Side-chain changes in a nanobody against a Providencia EexN family lipoprotein

The surface covered by the binder, a nanobody, was a helical face of an EexN family lipoprotein from Providencia, where acidic side chains lay among small hydrophobic patches. All structures and binding outcomes were computed, and none was measured.

Target sequence: MSKYFLLVNIIISVITTSGCNDKTSVEWYVNNHDDLVAKYTECLLTDSWHDIACKNVRSAKNHEANELDIQEGLKVAQQELFEIRESLLVSDLNTLSK

Starting binder: QVQLQESGGGLVQPGGSLRLSCAASGSIFSFLGMGWYRQTPGNQRELVATILPGGTAIYADSLKGRFTISRENAENTVYLQMNSLKPEDTAIYYCKYSGRSISGTRQKYWGQGTQVTVSS

The two are predicted to dock like this:
């Protein structure tokens, strides 16, 4: 019993984690708009368009571009990025003035 | 609607370490970013470090290498590990949570601040 229970648990864990779930596929992002917005925003920040996940999320964003939640989500996420970049400038200025 | 609970501040000697934590609770919506800012008298509140939803960490350049931000998976809690502390790190440290509300607008929440004092 414990031997098979352990093997079943290992198999279940491998199945649930072995997929490194393809939560970076185009299909995933098309069906998961919060992940789409988050990843697209990260790719904008890091300029990581050579990465496969960033290529996939850009494809999904283009496919879903007319969806209102995508448009509003990206707008709001980019406002956050703009504020972060402005705060980095403040940090640089504070360092220089010391 | 979002409450932030900060902890981990205090008095430490130069070269010492502190670990700040900030837990967000309440009406948690689409997470946009969570992190730490600090403020000294006479200066604007400045970014220390923040984590984005995809896990990317952003640091002020002057602090990179000494400070590390991390986020608990499935938790709305962030930690700031501060190593090799210097007197110039003395400040009030504020946790910030940024989220998208149900109505789709960006909402920002600040902690009350925790004092970090680096002094002999």
């Amino acid at each position: 019993m414990s031997k098979y229970f352990l093997l079943v648990n290992i198999i279940i864990s491998v199945i649930t984690t072995s997929g490194c779930n393809d939560k970076t596929s185009v299909e995933w992002y098309v069906n998961n708009h919060d992940d789409l917005v988050a990843k697209y925003t990260e790719c904008l920040l890091t300029d990581s368009w050579h990465d496969i996940a960033c290529k996939n999320v850009r494809s999904a964003k283009n496919h879903e571009a007319n969806e209102l939640d995508i448009q509003e989500g990206l707008k709001v996420a980019q406002q956050e990025l703009f504020e972060i970049r402005e705060s980095l400038l403040v940090s640089d200025l504070n360092t220089l003035s010391k | 609607q979002v409450q932030l609970q900060e902890s981990g501040g205090g008095l430490v000697q130069p070269g010492g370490s502190l670990r700040l934590s900030c837990a967000a609770s309440g009406s948690i919506f689409s997470f946009l970013g969570m992190g730490w800012y600090r403020q000294t008298p006479g200066n604007q509140r400045e970014l220390v470090a923040t984590i984005l939803p995809g896990g990317t960490a952003i640091y002020a350049d002057s602090l990179k290498g000494r400070f590390t931000i991390s986020r608990e998976n499935a938790e709305n809690t962030v930690y700031l590990q501060m190593n090799s502390l210097k007197p110039e790190d003395t400040a009030i440290y504020y946790c910030k949570y940024s989220g998208r509300s149900i109505s789709g607008t960006r909402q920002k929440y600040w902690g009350q601040g925790t004092q970090v004092t680096v002094s002999s």

Residues were numbered sequentially along each chain, not by an antibody scheme. Each round changed the best design so far, called the template.

Round 1 changed I to F at position 58 in CDR2 and S to K at 98 in CDR3. I58 had rested on target L45, I84 and L88, and S98 had hydrogen-bonded to target E80. The variant was predicted to bind far less strongly than the template. It could not be placed reliably, perhaps because the larger side chains crowded their sites.

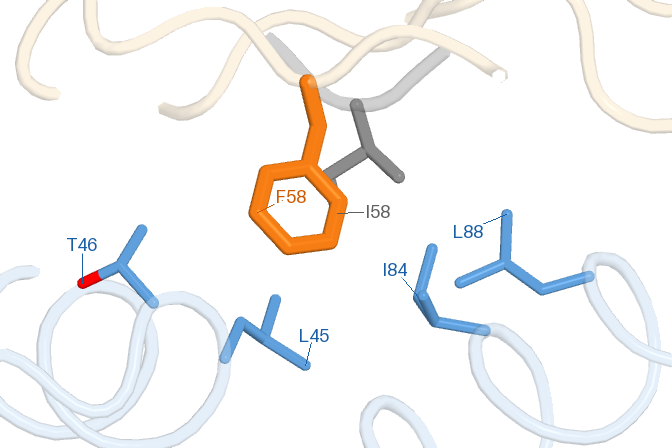
I to F at position 58, with the old side chain gray, the new one orange and target L45, I84 and L88 blue. Throughout, dashed lines are the polar contacts of just the one model drawn; a bond that most other predictions lack is treated as absent in the text.

Round 2 changed L to E at position 32, T to H at 50, T to I at 56 and G to S at 104. On the target, L32 had touched V76 and A77, T50 had met I84, T56 had hydrogen-bonded to E42 and G104 had grazed V76. In short, much worse binding was expected. No dependable complex emerged; an acid beside hydrophobic residues and the missing hydroxyl at 56 were both possible causes.

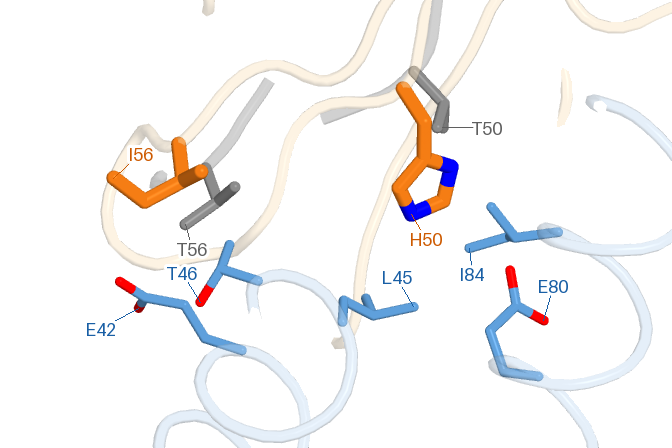
T to I at 56 and T to H at 50, with target E42, L45 and I84.

Round 3 changed L to N at position 52, which had lain against target L45, and S to Y at 98, the partner of target E80. The pair was predicted to strongly disfavor binding. The binder's position became uncertain, plausibly through loss of a hydrophobic contact, a short hydrogen-bond donor or both.

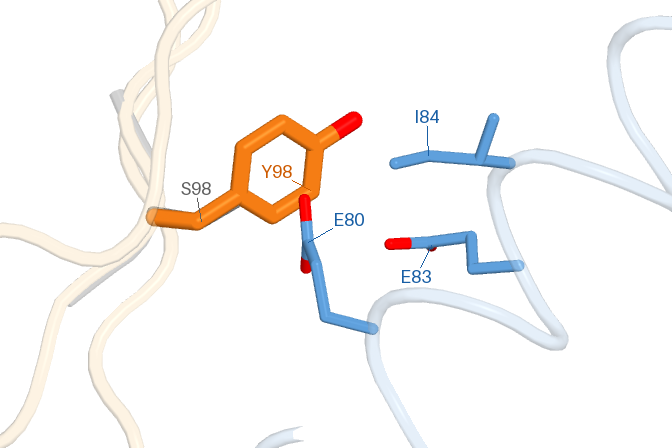
S to Y at 98, with target E80, E83 and I84.

Round 4 changed P to F at position 53, Y to V at 59, S to A at 98 and R to I at 106. P53 had touched target A38 and Y59 had brushed target L88. S98 had bonded to target E80, and R106 had formed salt bridges with target E80 and E83. Modelled binding was far weaker than the template's. No clear binding mode remained, possibly because neither alanine nor isoleucine could hydrogen-bond through its side chain to those glutamates.

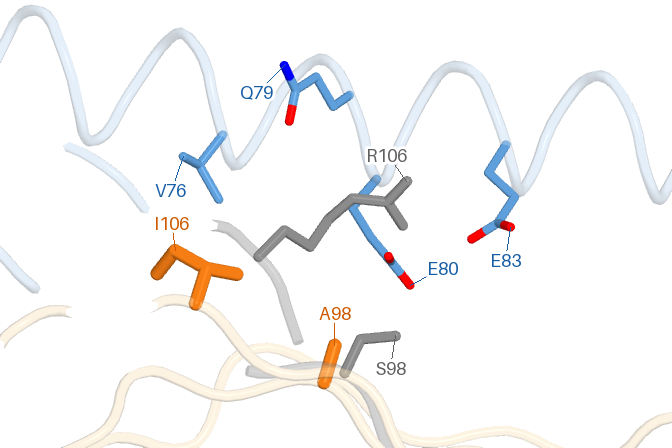
R to I at 106 and S to A at 98, with target V76, Q79, E80 and E83.

Round 5 changed L to V at position 32, L to A at 52, T to R at 56 and I to R at 58. The leucines and isoleucine had covered hydrophobic target residues, including V76, L45 and I84, while T56 had bonded to target E42. The prediction was much worse binding. No trustworthy structure resulted, but trimming two leucines and putting a charge on a nonpolar patch probably weakened packing.

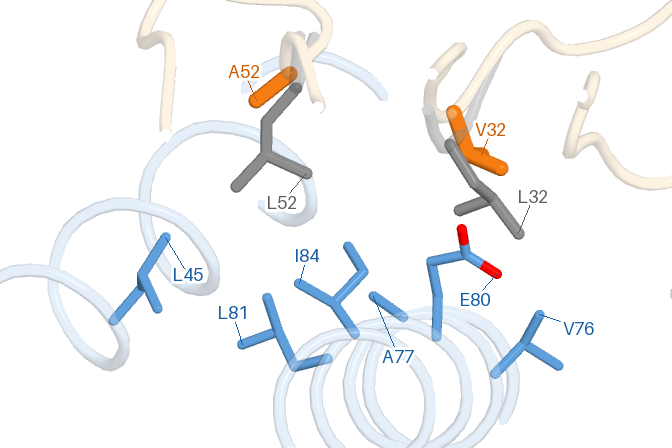
L to V at 32 and L to A at 52, with target L45, V76 and A77.

Round 6 changed P to Y at position 53 and R to Y at 106. P53 had met target A38, and R106 had lain along target V76, Q79 and E80, pairing with the charges of E80 and E83. The changes greatly favored predicted binding, and the variant became the template. Y53 hydrogen-bonded to target D35 and covered A38 and K39, while Y106 spanned the arginine's former partners and hydrogen-bonded to target E80. Binder L32 shifted from target V76 to A38 and T41. Broad rings tipped with hydroxyls probably suited these partly acidic sites, although neither tyrosine was tested alone.

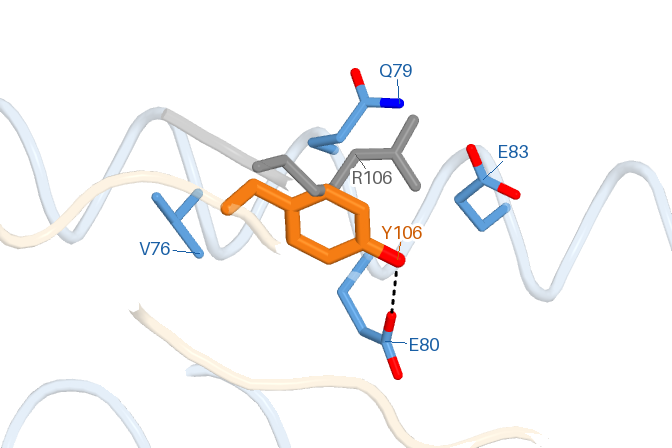
R to Y at 106, with target V76, Q79, E80 and E83.

Round 7 changed G to N at position 54 and R to Y at 100. The G54 backbone had hydrogen-bonded to target E42, and R100 had made a salt bridge with target D34 while touching V37 and V76. The variant was computed to bind far less strongly than the new template. Its placement was unreliable; the CDR2 turn may have needed glycine, or the rigid ring may have fitted poorly at 100.

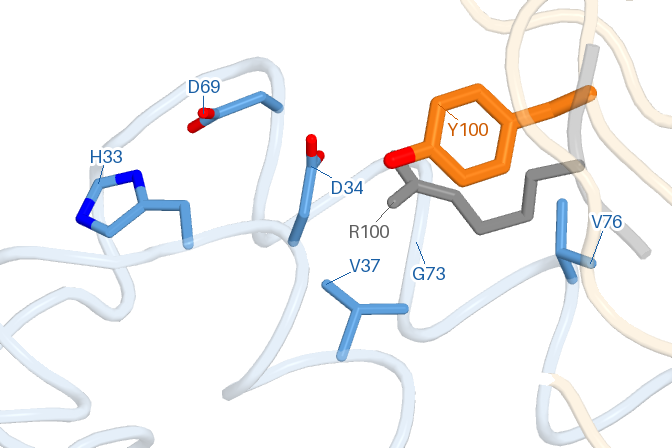
R to Y at 100, with target D34, V37 and V76.

Round 8 changed Y to R at position 53, G to R at 54, Y to M at 59 and R to G at 100. Y53, G54 and R100 had engaged target D35, E42 and D34, respectively, and Y59 had skimmed target L88. In brief, much poorer binding was predicted. R53 and R54 formed salt bridges with target D34 and D35, M59 stayed peripheral and G100 scarcely reached target V76. The new charge pairs apparently could not make up for the lost packing and backbone bond.

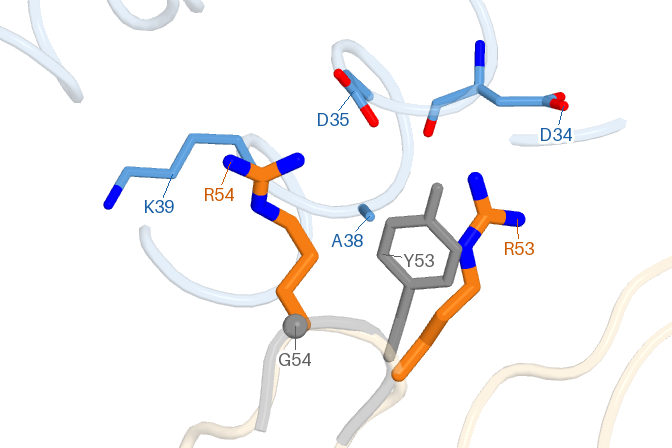
Y to R at 53 and G to R at 54, with target D34, D35, A38 and K39.

Round 9 changed L to V at position 52 and K to R at 96. L52 had leaned on target E42 and L45, and K96 had paired with target E83. The changes heavily disfavored modelled binding. V52 no longer reached target L45, R96 bridged both target E80 and E83, and several framework contacts disappeared. The shorter valine or bulkier arginine may have altered how the binder sat.

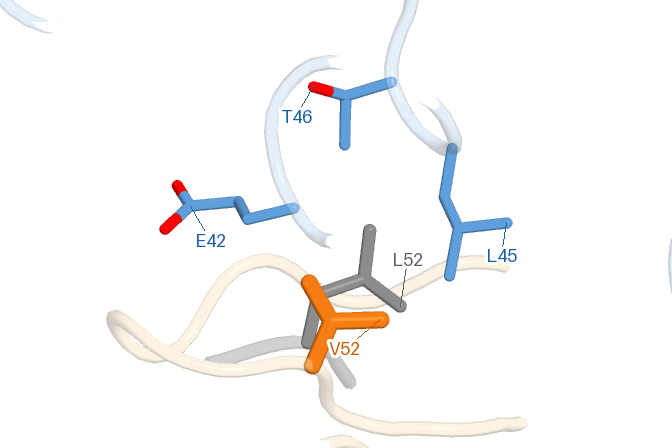
L to V at 52, with target E42, L45 and T46.

Round 10 changed F to M at position 29 and L to N at 32, both in CDR1. F29 had touched target D34, and L32 target A38 and T41. The variant was expected to bind far more weakly than the template. Both new residues made only glancing contact, suggesting that the original side chains filled this space better.

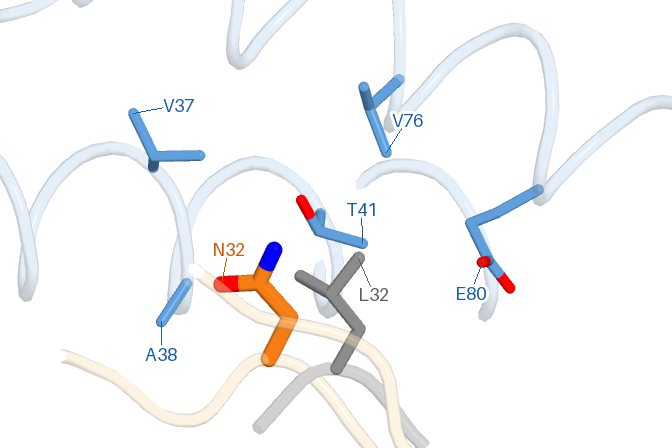
L to N at 32, with target V37, A38 and T41.

Round 11 changed G to N at position 54 and T to Q at 56, both of which had hydrogen-bonded to target E42. The computed result was much worse binding. No convincing complex formed, possibly because larger side chains kept the loop from closing around that glutamate.

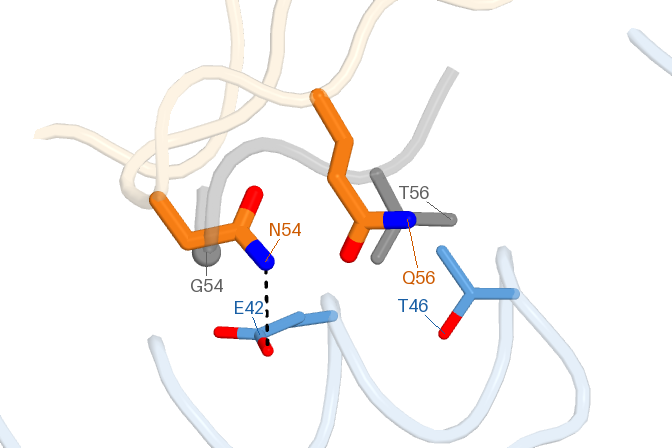
T to Q at 56 and G to N at 54, with target E42 and T46.

Round 12 changed G to E at position 33 and S to P at 98. G33 had just reached target E80, to which S98 had bonded. The pair was predicted to disfavor binding sharply. The geometry was unresolved, but E33 would probably repel target E80, and proline cannot donate a hydrogen bond.

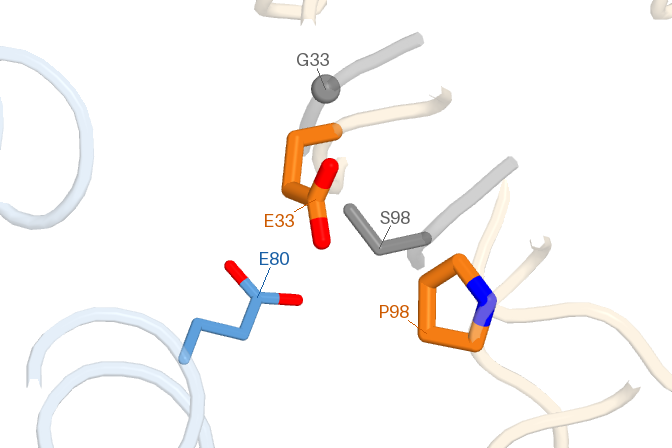
G to E at 33 and S to P at 98, with target E80.

Round 13 changed G to Y at position 54 and G to N at 104. G54 had held target E42 through its backbone, and G104 had brushed target E72 and V76. The variant was predicted to bind less strongly than the template. Y54 lay on target A38 and K39 but lost the backbone bond, while N104 added little. The new packing seemingly did not repay that loss.

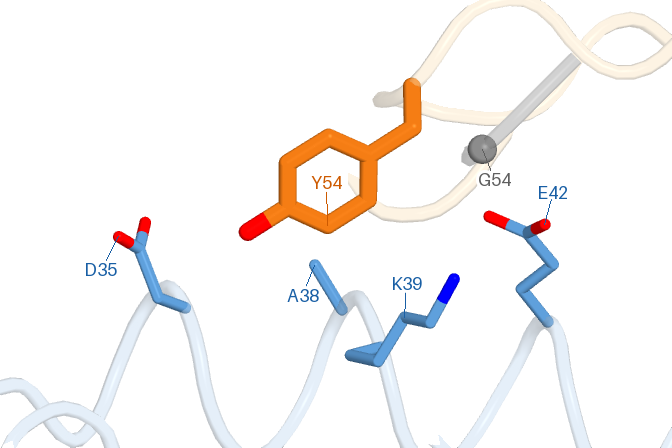
G to Y at 54, with target A38, K39 and E42.

Round 14 changed S to T at position 30 and T to S at 56. S30 had grazed target D34, and T56 had bonded to target E42 and touched T46. In short, better binding was predicted, and both changes entered the template. S56 held target E42 through both backbone and side chain, whereas T30 made only faint contacts. Removing a methyl group may have let CDR2 settle closer, though the two effects were not separated.

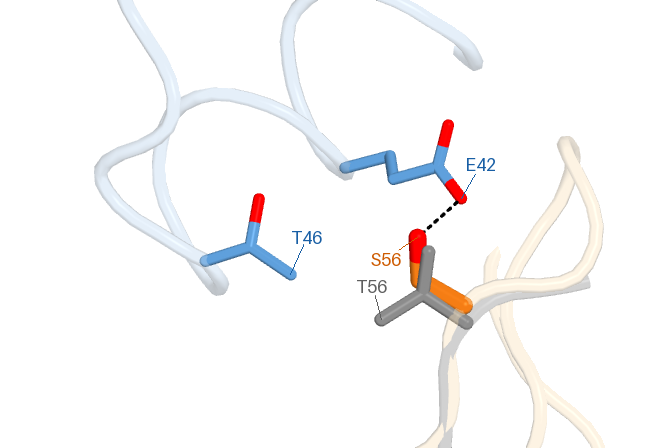
T to S at 56, with target E42 and T46.

Round 15 changed I to L at position 28, G to S at 33, R to M at 100 and G to R at 104. I28 had lacked a stable contact, the glycines had skimmed target E80 and V76, and R100 had paired with target D34. The set favored predicted binding and was carried forward. S33 hydrogen-bonded to target E80, M100 kept the packing on target V37 and V76, and R104 formed salt bridges with target D34 and D69. L28 still had no steady partner. The gain may have come from the added bond or from dividing packing and charge pairing between two residues.

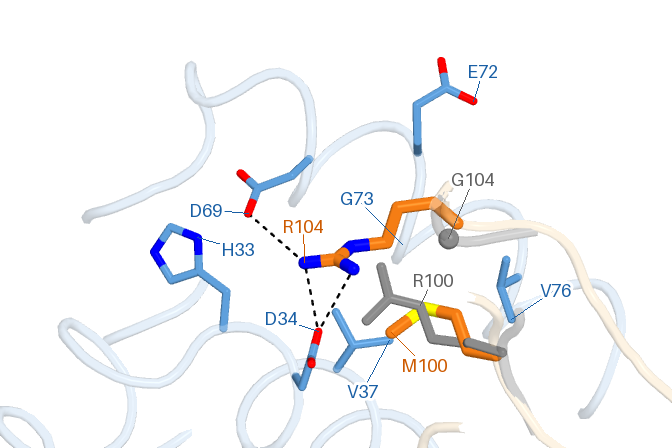
R to M at 100 and G to R at 104, with target D34, V37, D69 and V76.

Round 16 changed S to G at position 33, L to F at 52, R to G at 104 and K to R at 108. On the target, S33 had engaged E80, L52 had covered E42 and L45, R104 had bridged D34 and D69, and K108 had paired with E83. Modelled binding was weaker than the template's. F52 and R108 kept their predecessors' partners, while the glycines lost the polar bonds, which made these two reversions the likelier cause.

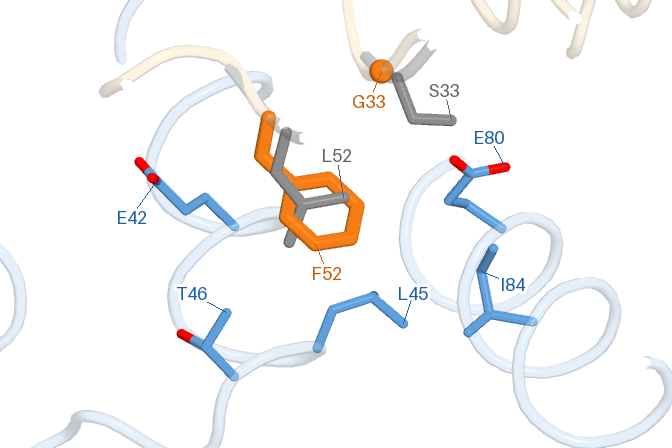
L to F at 52 and S to G at 33, with target E42, L45 and E80.

Round 17 changed L to W at position 32 and M to Q at 100. L32 had rested on target A38 and E80, and M100 on target V37 and V76. Much worse binding was expected. W32 found no lasting contact, Q100 retained only target V76, and binder T30 and Y53 lost their hydrogen bonds. Tryptophan was perhaps too large, and glutamine too polar for the valines.

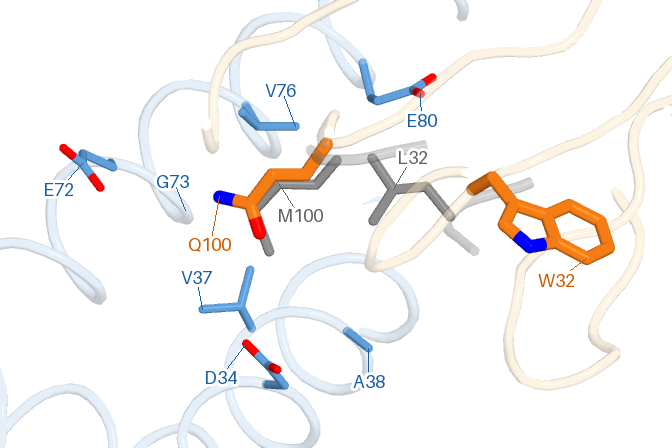
M to Q at 100 and L to W at 32, with target V37, A38, V76 and E80.

Round 18 changed T to K at position 30, L to Y at 52, G to R at 54 and Y to N at 106. T30, G54 and Y106 had hydrogen-bonded to target D34, E42 and E80, respectively, and L52 had covered target E42 and L45. The changes strongly disfavored computed binding. With no reliable structure and all three loops altered, contacts could not identify the cause.

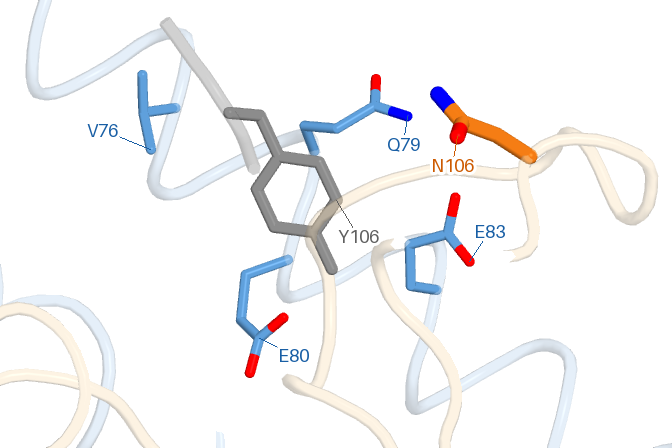
Y to N at 106, with target V76, Q79, E80 and E83.

The best design was that of round 15, predicted to bind far better than the start. It carried L28, T30, S33, Y53, S56, M100, R104 and Y106, and its interface was modelled with confidence.

Final binder: QVQLQESGGGLVQPGGSLRLSCAASGSLFTFLSMGWYRQTPGNQRELVATILYGGSAIYADSLKGRFTISRENAENTVYLQMNSLKPEDTAIYYCKYSGMSISRTYQKYWGQGTQVTVSS

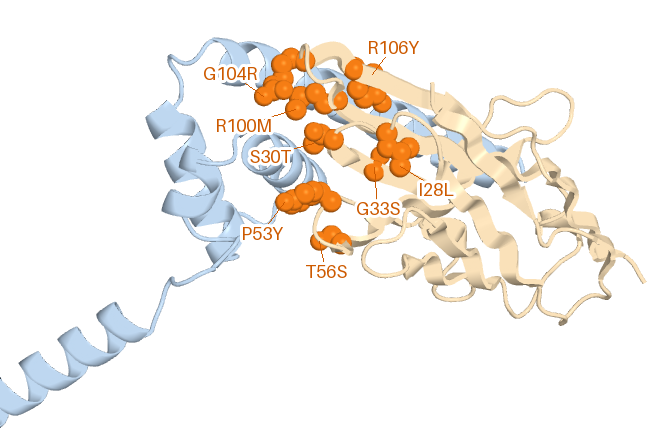
The whole final complex, with the target pale blue, the binder pale orange and side chains that differ from the start as orange spheres.

Overall, the predictions favored a binder that met the target's acids with well-placed hydrogen bonds and charges. Binder S33, S98 and Y106 surrounded target E80, a compact turn of G54, G55 and S56 held target E42, and Y53 reached target D35. Positive side chains suited positions 96 and 108, facing target E83, and 104, facing target D34 and D69. Medium-sized hydrophobic residues at 32, 52, 58 and 100 covered target A38, L45, L88 and the V37 and V76 pair, while framework Y37, E46 and L47 extended the interface along target S87 to N94.

Although changes were always tested in groups, the predictions went against every variant that replaced L32, L52, G54, I58 or S98, enlarged residue 56, or added an acid at 32 or 33. They also disfavored the variants with arginines added to CDR2, suggesting that positive charge helped on this acidic surface only where it left the packing and backbone bonds intact.